# Tuning a minibinder against prephenate dehydrogenase

The target was prephenate dehydrogenase from Paraferrimonas, an enzyme of tyrosine biosynthesis, and the sequence used may represent just one domain of it. The binding site was a largely helical surface, formed by stretches from near both ends of the chain.

All structures and binding effects described here were predicted by computation, not measured.

Target sequence: MATDTVLAQIRASLQTAYRQVHDADKTLEQLGQKGHANFGKIFKADQGFTAESNRFMPYLEEVVSDYDKLAASEQLDPEQLKPLVSKLGLLLNTLAQFKQQLSGAQKSQS

Starting minibinder, 91 residues: MKKEKRKELKKRKKEFQKLMEKFEKEAFDEELIKVLIEEAKKLFKLYEEIAEEADEDEEEIIDELEDLIESLAEFIKVLAALKDFFKEAKQ

The predicted pose of the binder on its target:
């Protein structure tokens, strides 16, 4: 069924994202231990997330919770699907931004 | 990484972020999904180019870029599955 395909693809994306979120949060913890940067909330209130955290994992957990509700219904309700996909895309994009900023900081030292 | 590619990457990321935020706020629209796929593919290609041009002393960064490329590829598969799903639901 087309519903099963969409759910399987979202699940695969979440599994891949989990590794990256775990690594990103480990890096944030290390930066905090070195006294670097006060980490504000990763996402603004108007970006669709209910979670408010200075780490990535709570945001991923919110998307996983959305997925669990969608999968339990076995229907692709657009009103459940839109915020899930939006938040997933924003999470991946922000992880990319975070990792790229670290790359620049390591190289430039200043 | 080249200064021009860094500027382009920043621009693509901002544009993608704007599209994701619009996606949440608007009615589900196959055309918006197509636009999202195209923007995600541009990011994917740009990350691949950066990884291919990276110096050897940037190997840790290359590994992280490969992980991002994998994540983006999985997300593009999600968008493609959604596009096909709504195409079928239409008629």
């Amino acid at each position: 069924m087309a519903t099963d395909t969409v759910l399987a693809q979202i699940r695969a994306s979440l599994q891949t994202a989990y590794r990256q979120v775990h690594d990103a949060d480990k890096t944030l913890e290390q930066l905090g231990q070195k006294g670097h940067a006060n980490f504000g909330k990763i996402f603004k209130a108007d970006q669709g997330f209910t979670a408010e955290s200075n780490r990535f994992m709570p945001y991923l957990e919110e998307v996983v919770s959305d997925y669990d509700k969608l999968a339990a219904s076995e229907q692709l309700d657009p009103e459940q699907l839109k915020p899930l996909v939006s938040k997933l895309g924003l999470l991946l994009n922000t992880l990319a931004q975070f990792k790229q900023q670290l790359s620049g900081a390591q190289k430039s030292q200043s | 990484m080249k200064k021009e590619k860094r500027k382009e990457l920043k621009k693509r990321k901002k544009e993608f972020q704007k599209l994701m935020e619009k996606f949440e706020k608007e009615a589900f629209d196959e055309e918006l999904i197509k636009v999202l796929i195209e923007e995600a593919k541009k990011l994917f290609k740009l990350y691949e180019e950066i990884a291919e041009e990276a110096d050897e002393d940037e190997e840790e960064i290359i590994d992280e870029l490969e992980d991002l490329i994998e994540s983006l590829a999985e997300f593009i598969k999600v968008l493609a599955a959604l596009k096909d799903f709504f195409k079928e639901a239409k008629q």

The binder met the site mainly through two helices. Helix 1 ran along the target from K82 to Q100, while helix 3 lay against both that stretch and the target helix spanning A2 to Q20. Each round applied one or two swaps to the running best, and a variant replaced it only if predicted to bind better.

## Round 1: E74A and L79I

In binder helix 3, E74 rested against target S13, and L79 grazed target V85. It seemed from the prediction that E74A and L79I, when placed in the starting design, were unfavorable to binding, and they were dropped.

Both new residues kept the old contacts, but across the interface binder L9 left target Q100, and binder K13 lost its hydrogen bonds to target N93 and A96. The pair may have shifted the binder's seating, though neither swap could be blamed alone.

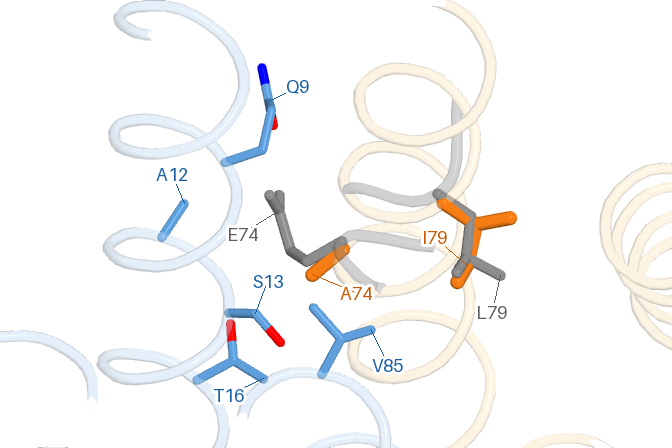
E74A and L79I are shown with old side chains in gray, new ones in orange, and target Q9, A12, S13, T16 and V85 in blue. Each close-up shows one of several predicted models, with close polar atoms joined by dashes; some don't hold up in repeat predictions, and the text doesn't count them.

## Round 2: M1I

M1, at the binder's tip, only brushed target Q100. With M1I made, predicted binding was comparable, so the starting design stood.

Isoleucine skimmed target Q100 and K107, probably too lightly to matter.

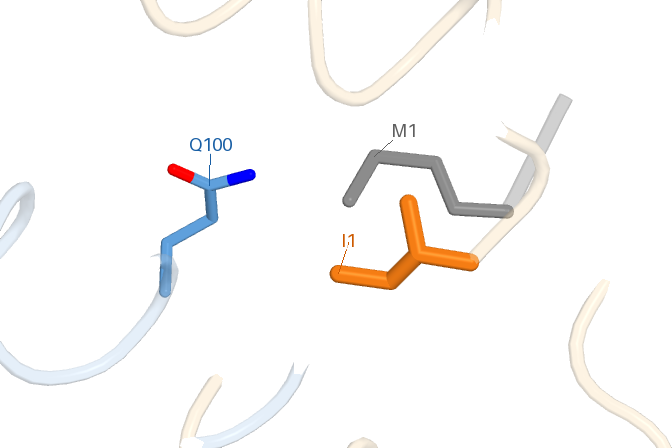
M1I is shown near target Q100.

## Round 3: M20L

M20, in binder helix 1, lay against target V85, S86, G89 and L90, with a backbone hydrogen bond to S86. In the calculation, M20L appeared to boost binding, and the variant became the running best.

Leucine kept the hydrogen bond and the contacts with target G89 and L90, while binder F16 lost touch with G89. Added contacts therefore did not explain the gain. Glycine leaves a shallow hollow on a helix, and leucine, being less flexible than methionine, may have settled there at a smaller cost in freedom of motion.

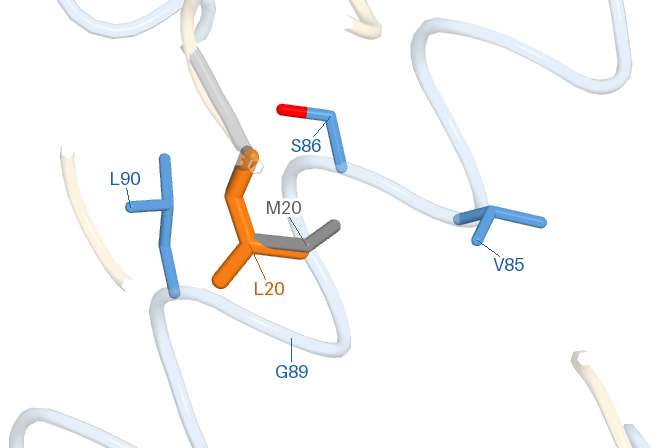
M20L is shown with target V85, S86, G89 and L90.

## Round 4: A81T

A81, in binder helix 3, touched target V6. A81T seemed to leave predicted affinity where it was, and was not kept.

Threonine reached target T5 as well as V6. Elsewhere, binder F28 met target P78 and binder E64 met target K99, while binder K77 left target Q9. These small changes may have offset one another.

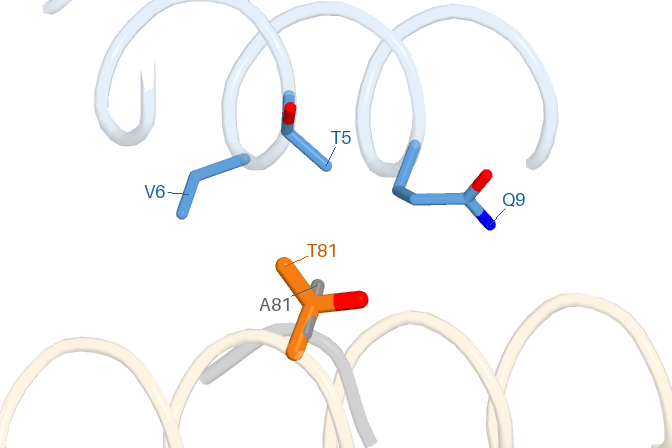
A81T is shown with target T5, V6 and Q9.

## Round 5: E70L

E70, in binder helix 3, touched target T16 and formed a salt bridge with target R19. E70L was predicted to be a wash, so glutamate stayed.

Leucine held on to T16 but could not pair with the arginine. A new salt bridge between binder D67 and target K99 may have compensated, or the original may have been worth little, as is common for charge pairs exposed to water.

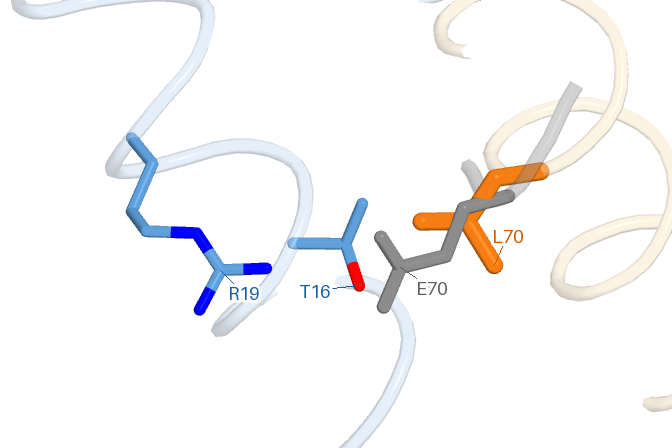
E70L is shown with target T16 and R19.

## Round 6: L20T and A27Y

Binder L20 covered target G89 and L90, while A27, in the loop after helix 1, grazed target K82. With L20T and A27Y, the binder was predicted to bind far more weakly than the running best, and both were discarded.

The variant could not be placed reliably on the target. Short, polar threonine was plausibly a poor substitute for leucine, although the bulky tyrosine could also have interfered.

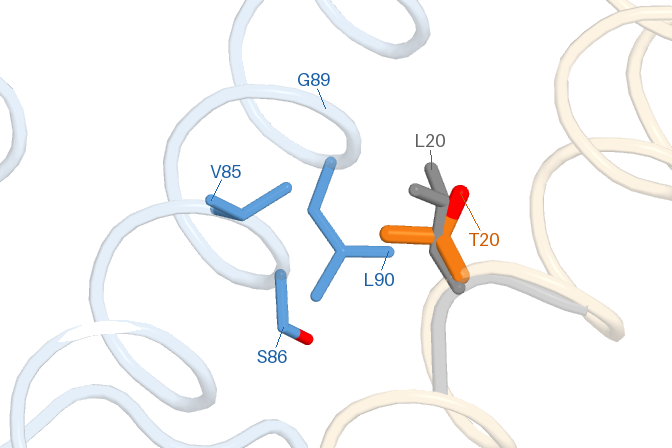
L20T is shown with target V85, S86, G89 and L90.

## Round 7: L82E

L82, in binder helix 3, nestled among target V6, L81 and V85. Placed in the running best, L82E seemed highly unfavorable to predicted binding, and leucine stayed.

No dependable model of the complex emerged. Glutamate would have had to shed water to enter a hydrophobic patch that offered no countercharge, a likely reason for the loss.

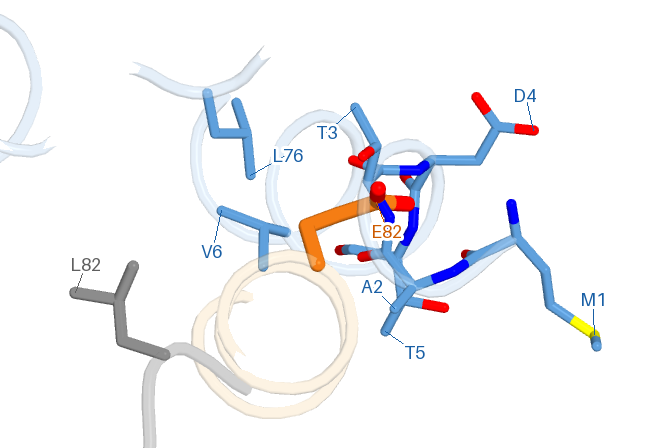
L82E is overlaid on the earlier design's pose, near target A2, T5, V6 and L76.

## Round 8: F75N

The ring of F75, in binder helix 3, lay across target V85, L88, G89 and L92. With F75N made, binding was expected to be much poorer, and the swap was rejected.

The binder's position became uncertain. Small, polar asparagine presumably could not cover the nonpolar surface that the ring had buried.

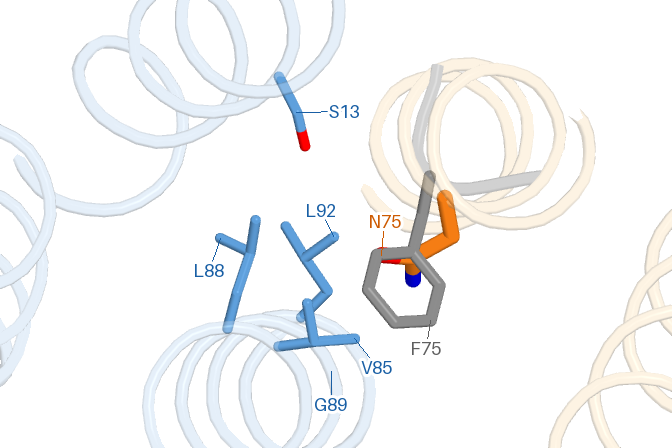
F75N is overlaid on the earlier design's pose, with target S13, V85, L88, G89 and L92.

## Round 9: L20I

Binder L20 touched target G89 and L90 and shared a backbone hydrogen bond with target S86. In the calculation, L20I appeared to compromise binding, so leucine remained.

Isoleucine still reached G89 and L90, and binder A81 gained target T5, but the hydrogen bond disappeared. Since the two side chains are isomers, shape was the likely cause: isoleucine branches closer to the backbone, which may have altered how the helices met.

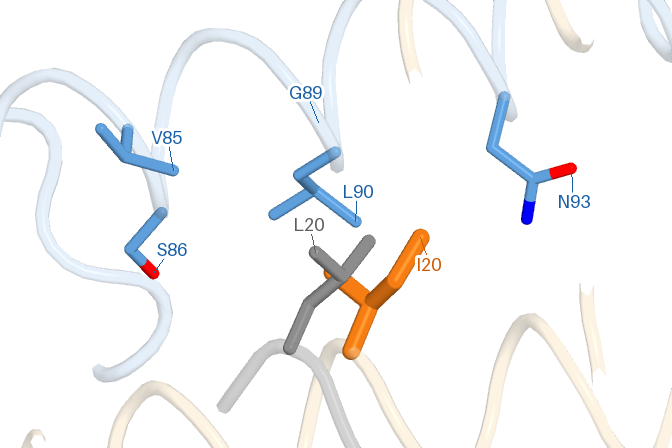
L20I is shown with target V85, S86, G89, L90 and N93.

## Round 10: R6I and L20A

In binder helix 1, R6 made glancing contact with target Q100, and L20 sat against target G89 and L90. R6I with L20A seemed to leave predicted affinity far lower, and neither was kept.

There was no trustworthy bound arrangement to inspect. Alanine probably left leucine's space unfilled, although the effect of R6I could not be separated out.

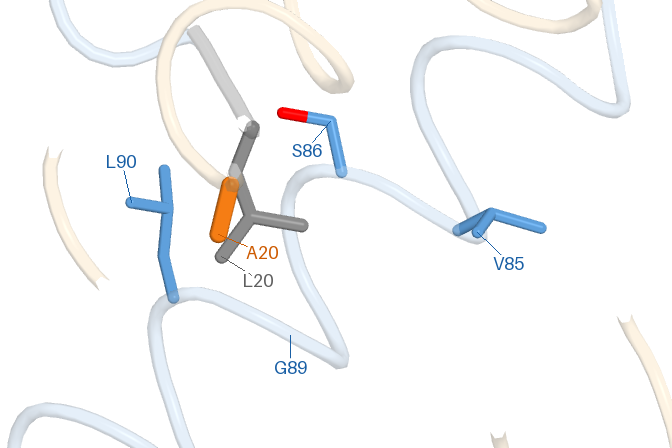
L20A is overlaid on the earlier design's pose, with target V85, S86, G89 and L90.

## Round 11: L20A and E24Q

Binder L20 lay over target G89 and L90, and E24, a helical turn away, touched target P83 and S86. L20A with E24Q was predicted to be a large setback, and the running best stood.

Alanine retained target L90 and the backbone bond to S86 but fell short of G89, which binder F16 now touched. Glutamine hydrogen-bonded to target S86 and the backbone of target Q47, while binder D67 lost its salt bridge to target R19. Because L20A had now fared badly with two different partners, lost bulk at position 20 was the likeliest explanation.

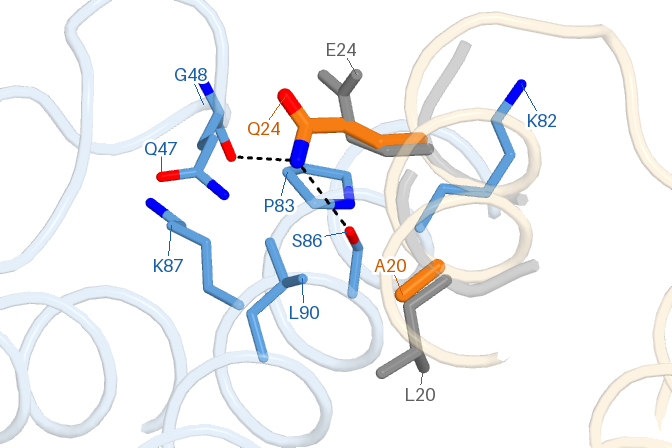
L20A and E24Q are shown with target Q47, P83, S86 and L90.

## Round 12: L9G and L82F

L9, in binder helix 1, leaned on target Q100, and binder L82 met target V6, L81 and V85. The variant carrying L9G and L82F was computed to bind much more weakly than the running best and was set aside.

Its placement was too doubtful to reveal contacts. Glycine may have destabilized the helix, phenylalanine may have crowded a space suited to leucine, or both.

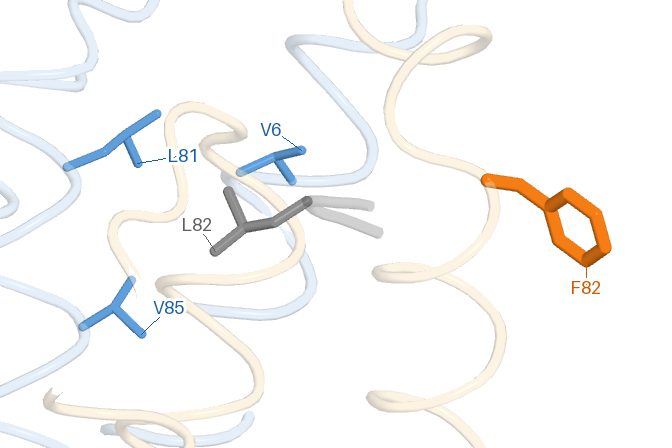
L82F is overlaid on the earlier design's pose, with target V6, L81 and V85.

## Round 13: K77S

K77, in binder helix 3, lay alongside target Q9. In the running best, K77S seemed inconsequential for predicted binding, and it was not adopted.

Serine scarcely reached Q9. Binder E74 gained a hydrogen bond to target T16, while binder E70 left T16 and binder D67 lost its salt bridge to target R19. This polar edge apparently could rearrange at little cost.

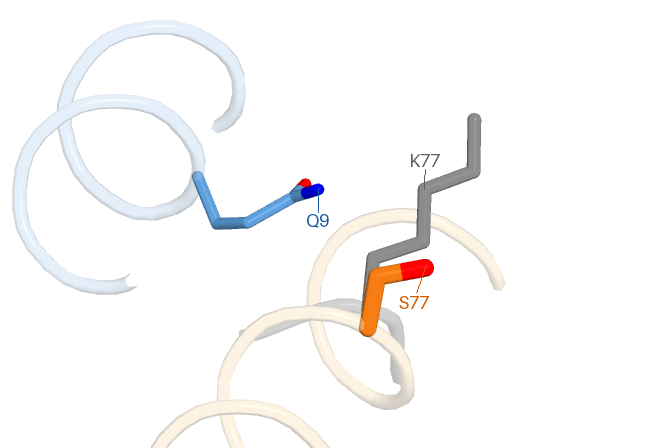
K77S is shown beside target Q9.

## Round 14: R6I and F16L

In binder helix 1, R6 brushed target Q100, and F16 pressed against target N93. In the calculation, R6I with F16L appeared to compromise binding, and both were dropped.

Neither new residue held a lasting contact. Nearby contacts shifted: binder L20 gained target N93, but binder Q17 left target L90, and binder K13 lost target Q97 and its backbone bond to N93. Removing the ring may have mattered more than removing the peripheral arginine, but neither swap was tested alone.

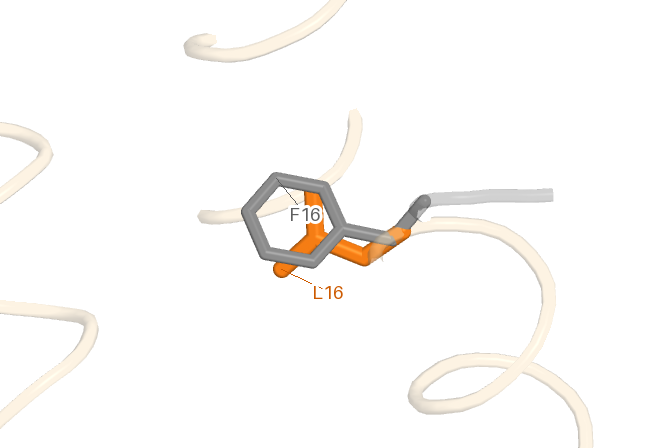
F16L is shown with the old binder overlaid on the new pose and no target residue close enough to draw.

## Round 15: K13D

K13, in binder helix 1, touched target A96 and Q97 and made hydrogen bonds with target N93, A96 and Q100. In the calculation, K13D appeared to be neutral, so lysine stayed.

Aspartate kept the backbone bond to N93 and lay against N93 and Q97, giving up the other hydrogen bonds. Binder Y47 gained target A96, and binder I61 gained target S103. A positive charge at position 13 thus seemed dispensable.

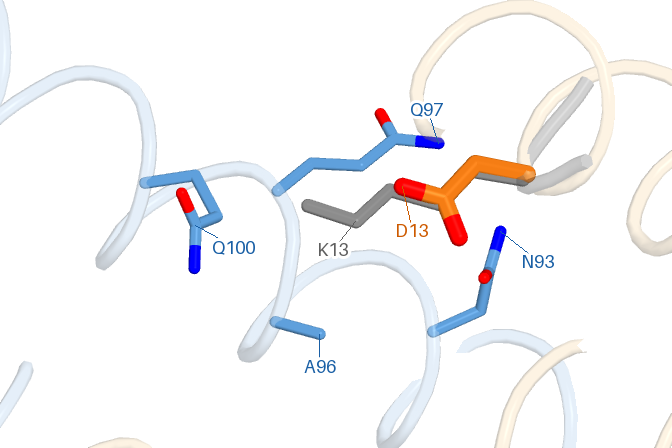
K13D is shown with target N93, A96, Q97 and Q100.

## Round 16: K13Q and A89L

Binder K13 engaged target N93, A96, Q97 and Q100, whereas A89, near the end of binder helix 3, had no persistent partner on the target. K13Q with A89L seemed to leave predicted affinity much higher, and both swaps joined M20L in the running best.

Glutamine kept the backbone bond to N93 and the contact with Q97, and leucine just reached target P78. Binder A81 gained target T5 and binder F85 gained target L81, while binder F86 left target P78 and L81. The end of helix 3 may have settled more favorably, but these modest changes did not explain so large a gain, and neither swap could be credited alone.

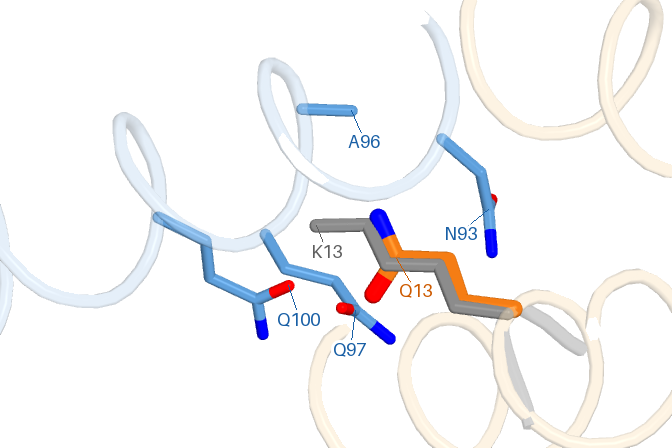
K13Q is shown with target N93, A96, Q97 and Q100.

## Round 17: I61R

I61, early in binder helix 3, lightly touched target S103. I61R was predicted to be a wash and was not carried forward.

Arginine came near the like charge of target K107. At the rim of the interface, water and side-chain flexibility probably softened the repulsion.

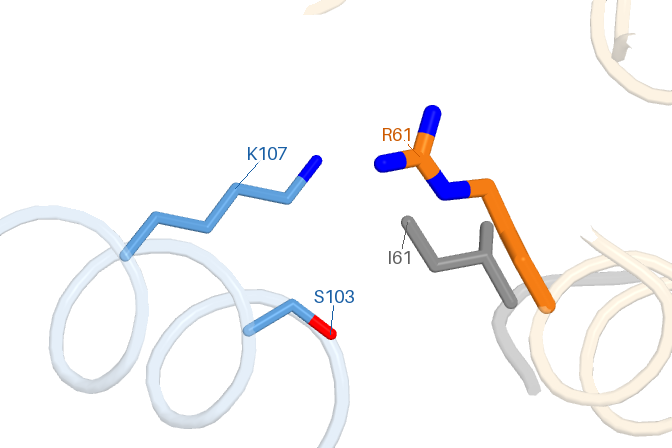
I61R is shown with target S103 and K107.

## Round 18: R6E and F75L

Binder R6 grazed target Q100, and binder F75 spanned target V85, L88, G89 and L92. With R6E and F75L, the binder was predicted to bind more weakly than the running best, which stood unchanged.

Glutamate found no steady partner, and leucine reached only G89 and L92. Together with the larger loss from F75N, this suggested that position 75 needed breadth as well as hydrophobicity, though R6E may have contributed.

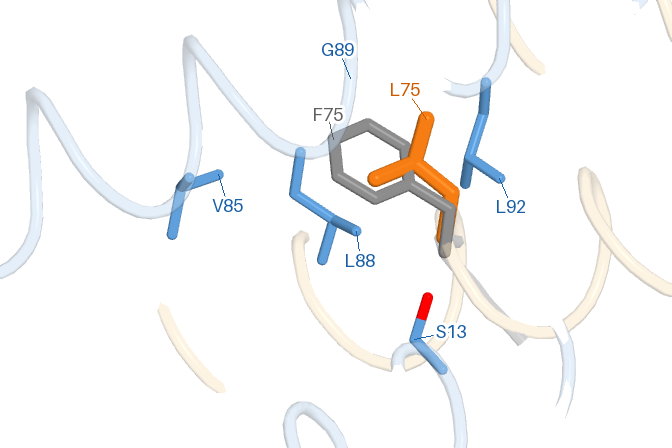
F75L is shown with target S13, V85, L88, G89 and L92.

## Round 19: E24L

E24, late in binder helix 1, rested on target P83 and S86. Placed in the running best, E24L seemed inconsequential for predicted binding, and glutamate stayed.

Leucine kept those contacts and added target Q47 and G48, while binder E21 also settled against Q47. Covering this polar loop with a nonpolar side chain probably offered little reward.

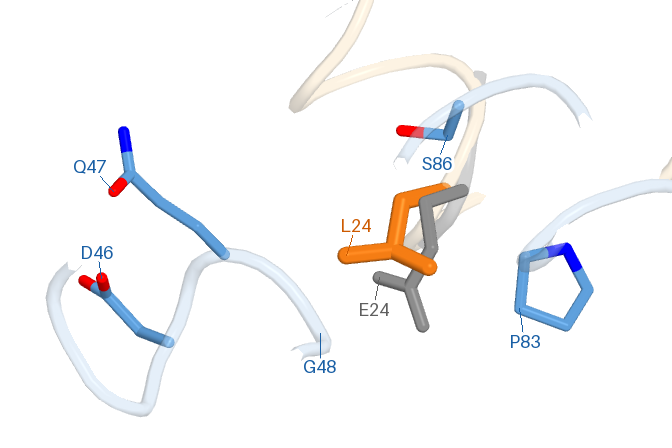
E24L is shown with target D46, Q47, G48, P83 and S86.

## The final design

The overall best was the variant from round 16. It carried M20L, K13Q and A89L and was predicted to bind far better than the starting design, with a confidently modelled interface.

Final sequence: MKKEKRKELKKRQKEFQKLLEKFEKEAFDEELIKVLIEEAKKLFKLYEEIAEEADEDEEEIIDELEDLIESLAEFIKVLAALKDFFKELKQ

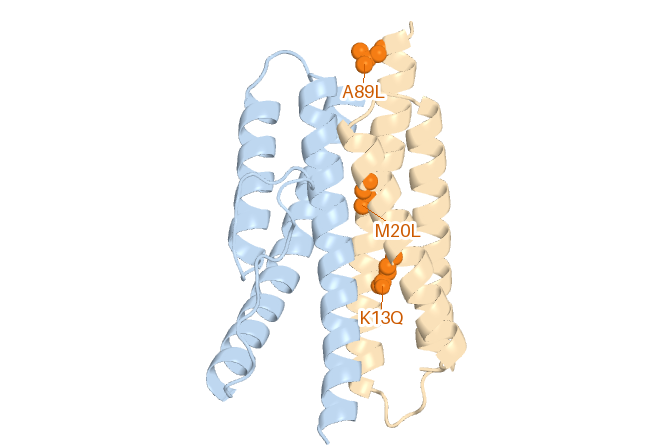
The whole final complex is shown with the target in pale blue, the binder in pale orange, and the side chains changed by K13Q, M20L and A89L as orange spheres.

## What the target wanted from a binder

The predictions favored well-fitted hydrophobic side chains at three binder positions: leucine at 20 against target G89 and L90, phenylalanine at 75 across target V85, L88, G89 and L92, and leucine at 82 against target L81 and V85. They also favored binder Q13 and L89 as a pair. Keeping binder F16 against target N93 had more tentative support, as did keeping binder E74 and L79.

The rim was more forgiving. Single swaps at binder positions 1, 24, 61, 70, 77 and 81 left predicted binding about the same, even when they added contacts or removed a salt bridge.

The predictions argued most clearly against a charge at binder position 82, a small polar residue at 75, and isoleucine in place of leucine at 20. Paired swaps also cautioned against shrinking position 20 or 75, and against combining a larger residue at 82 with a glycine in helix 1.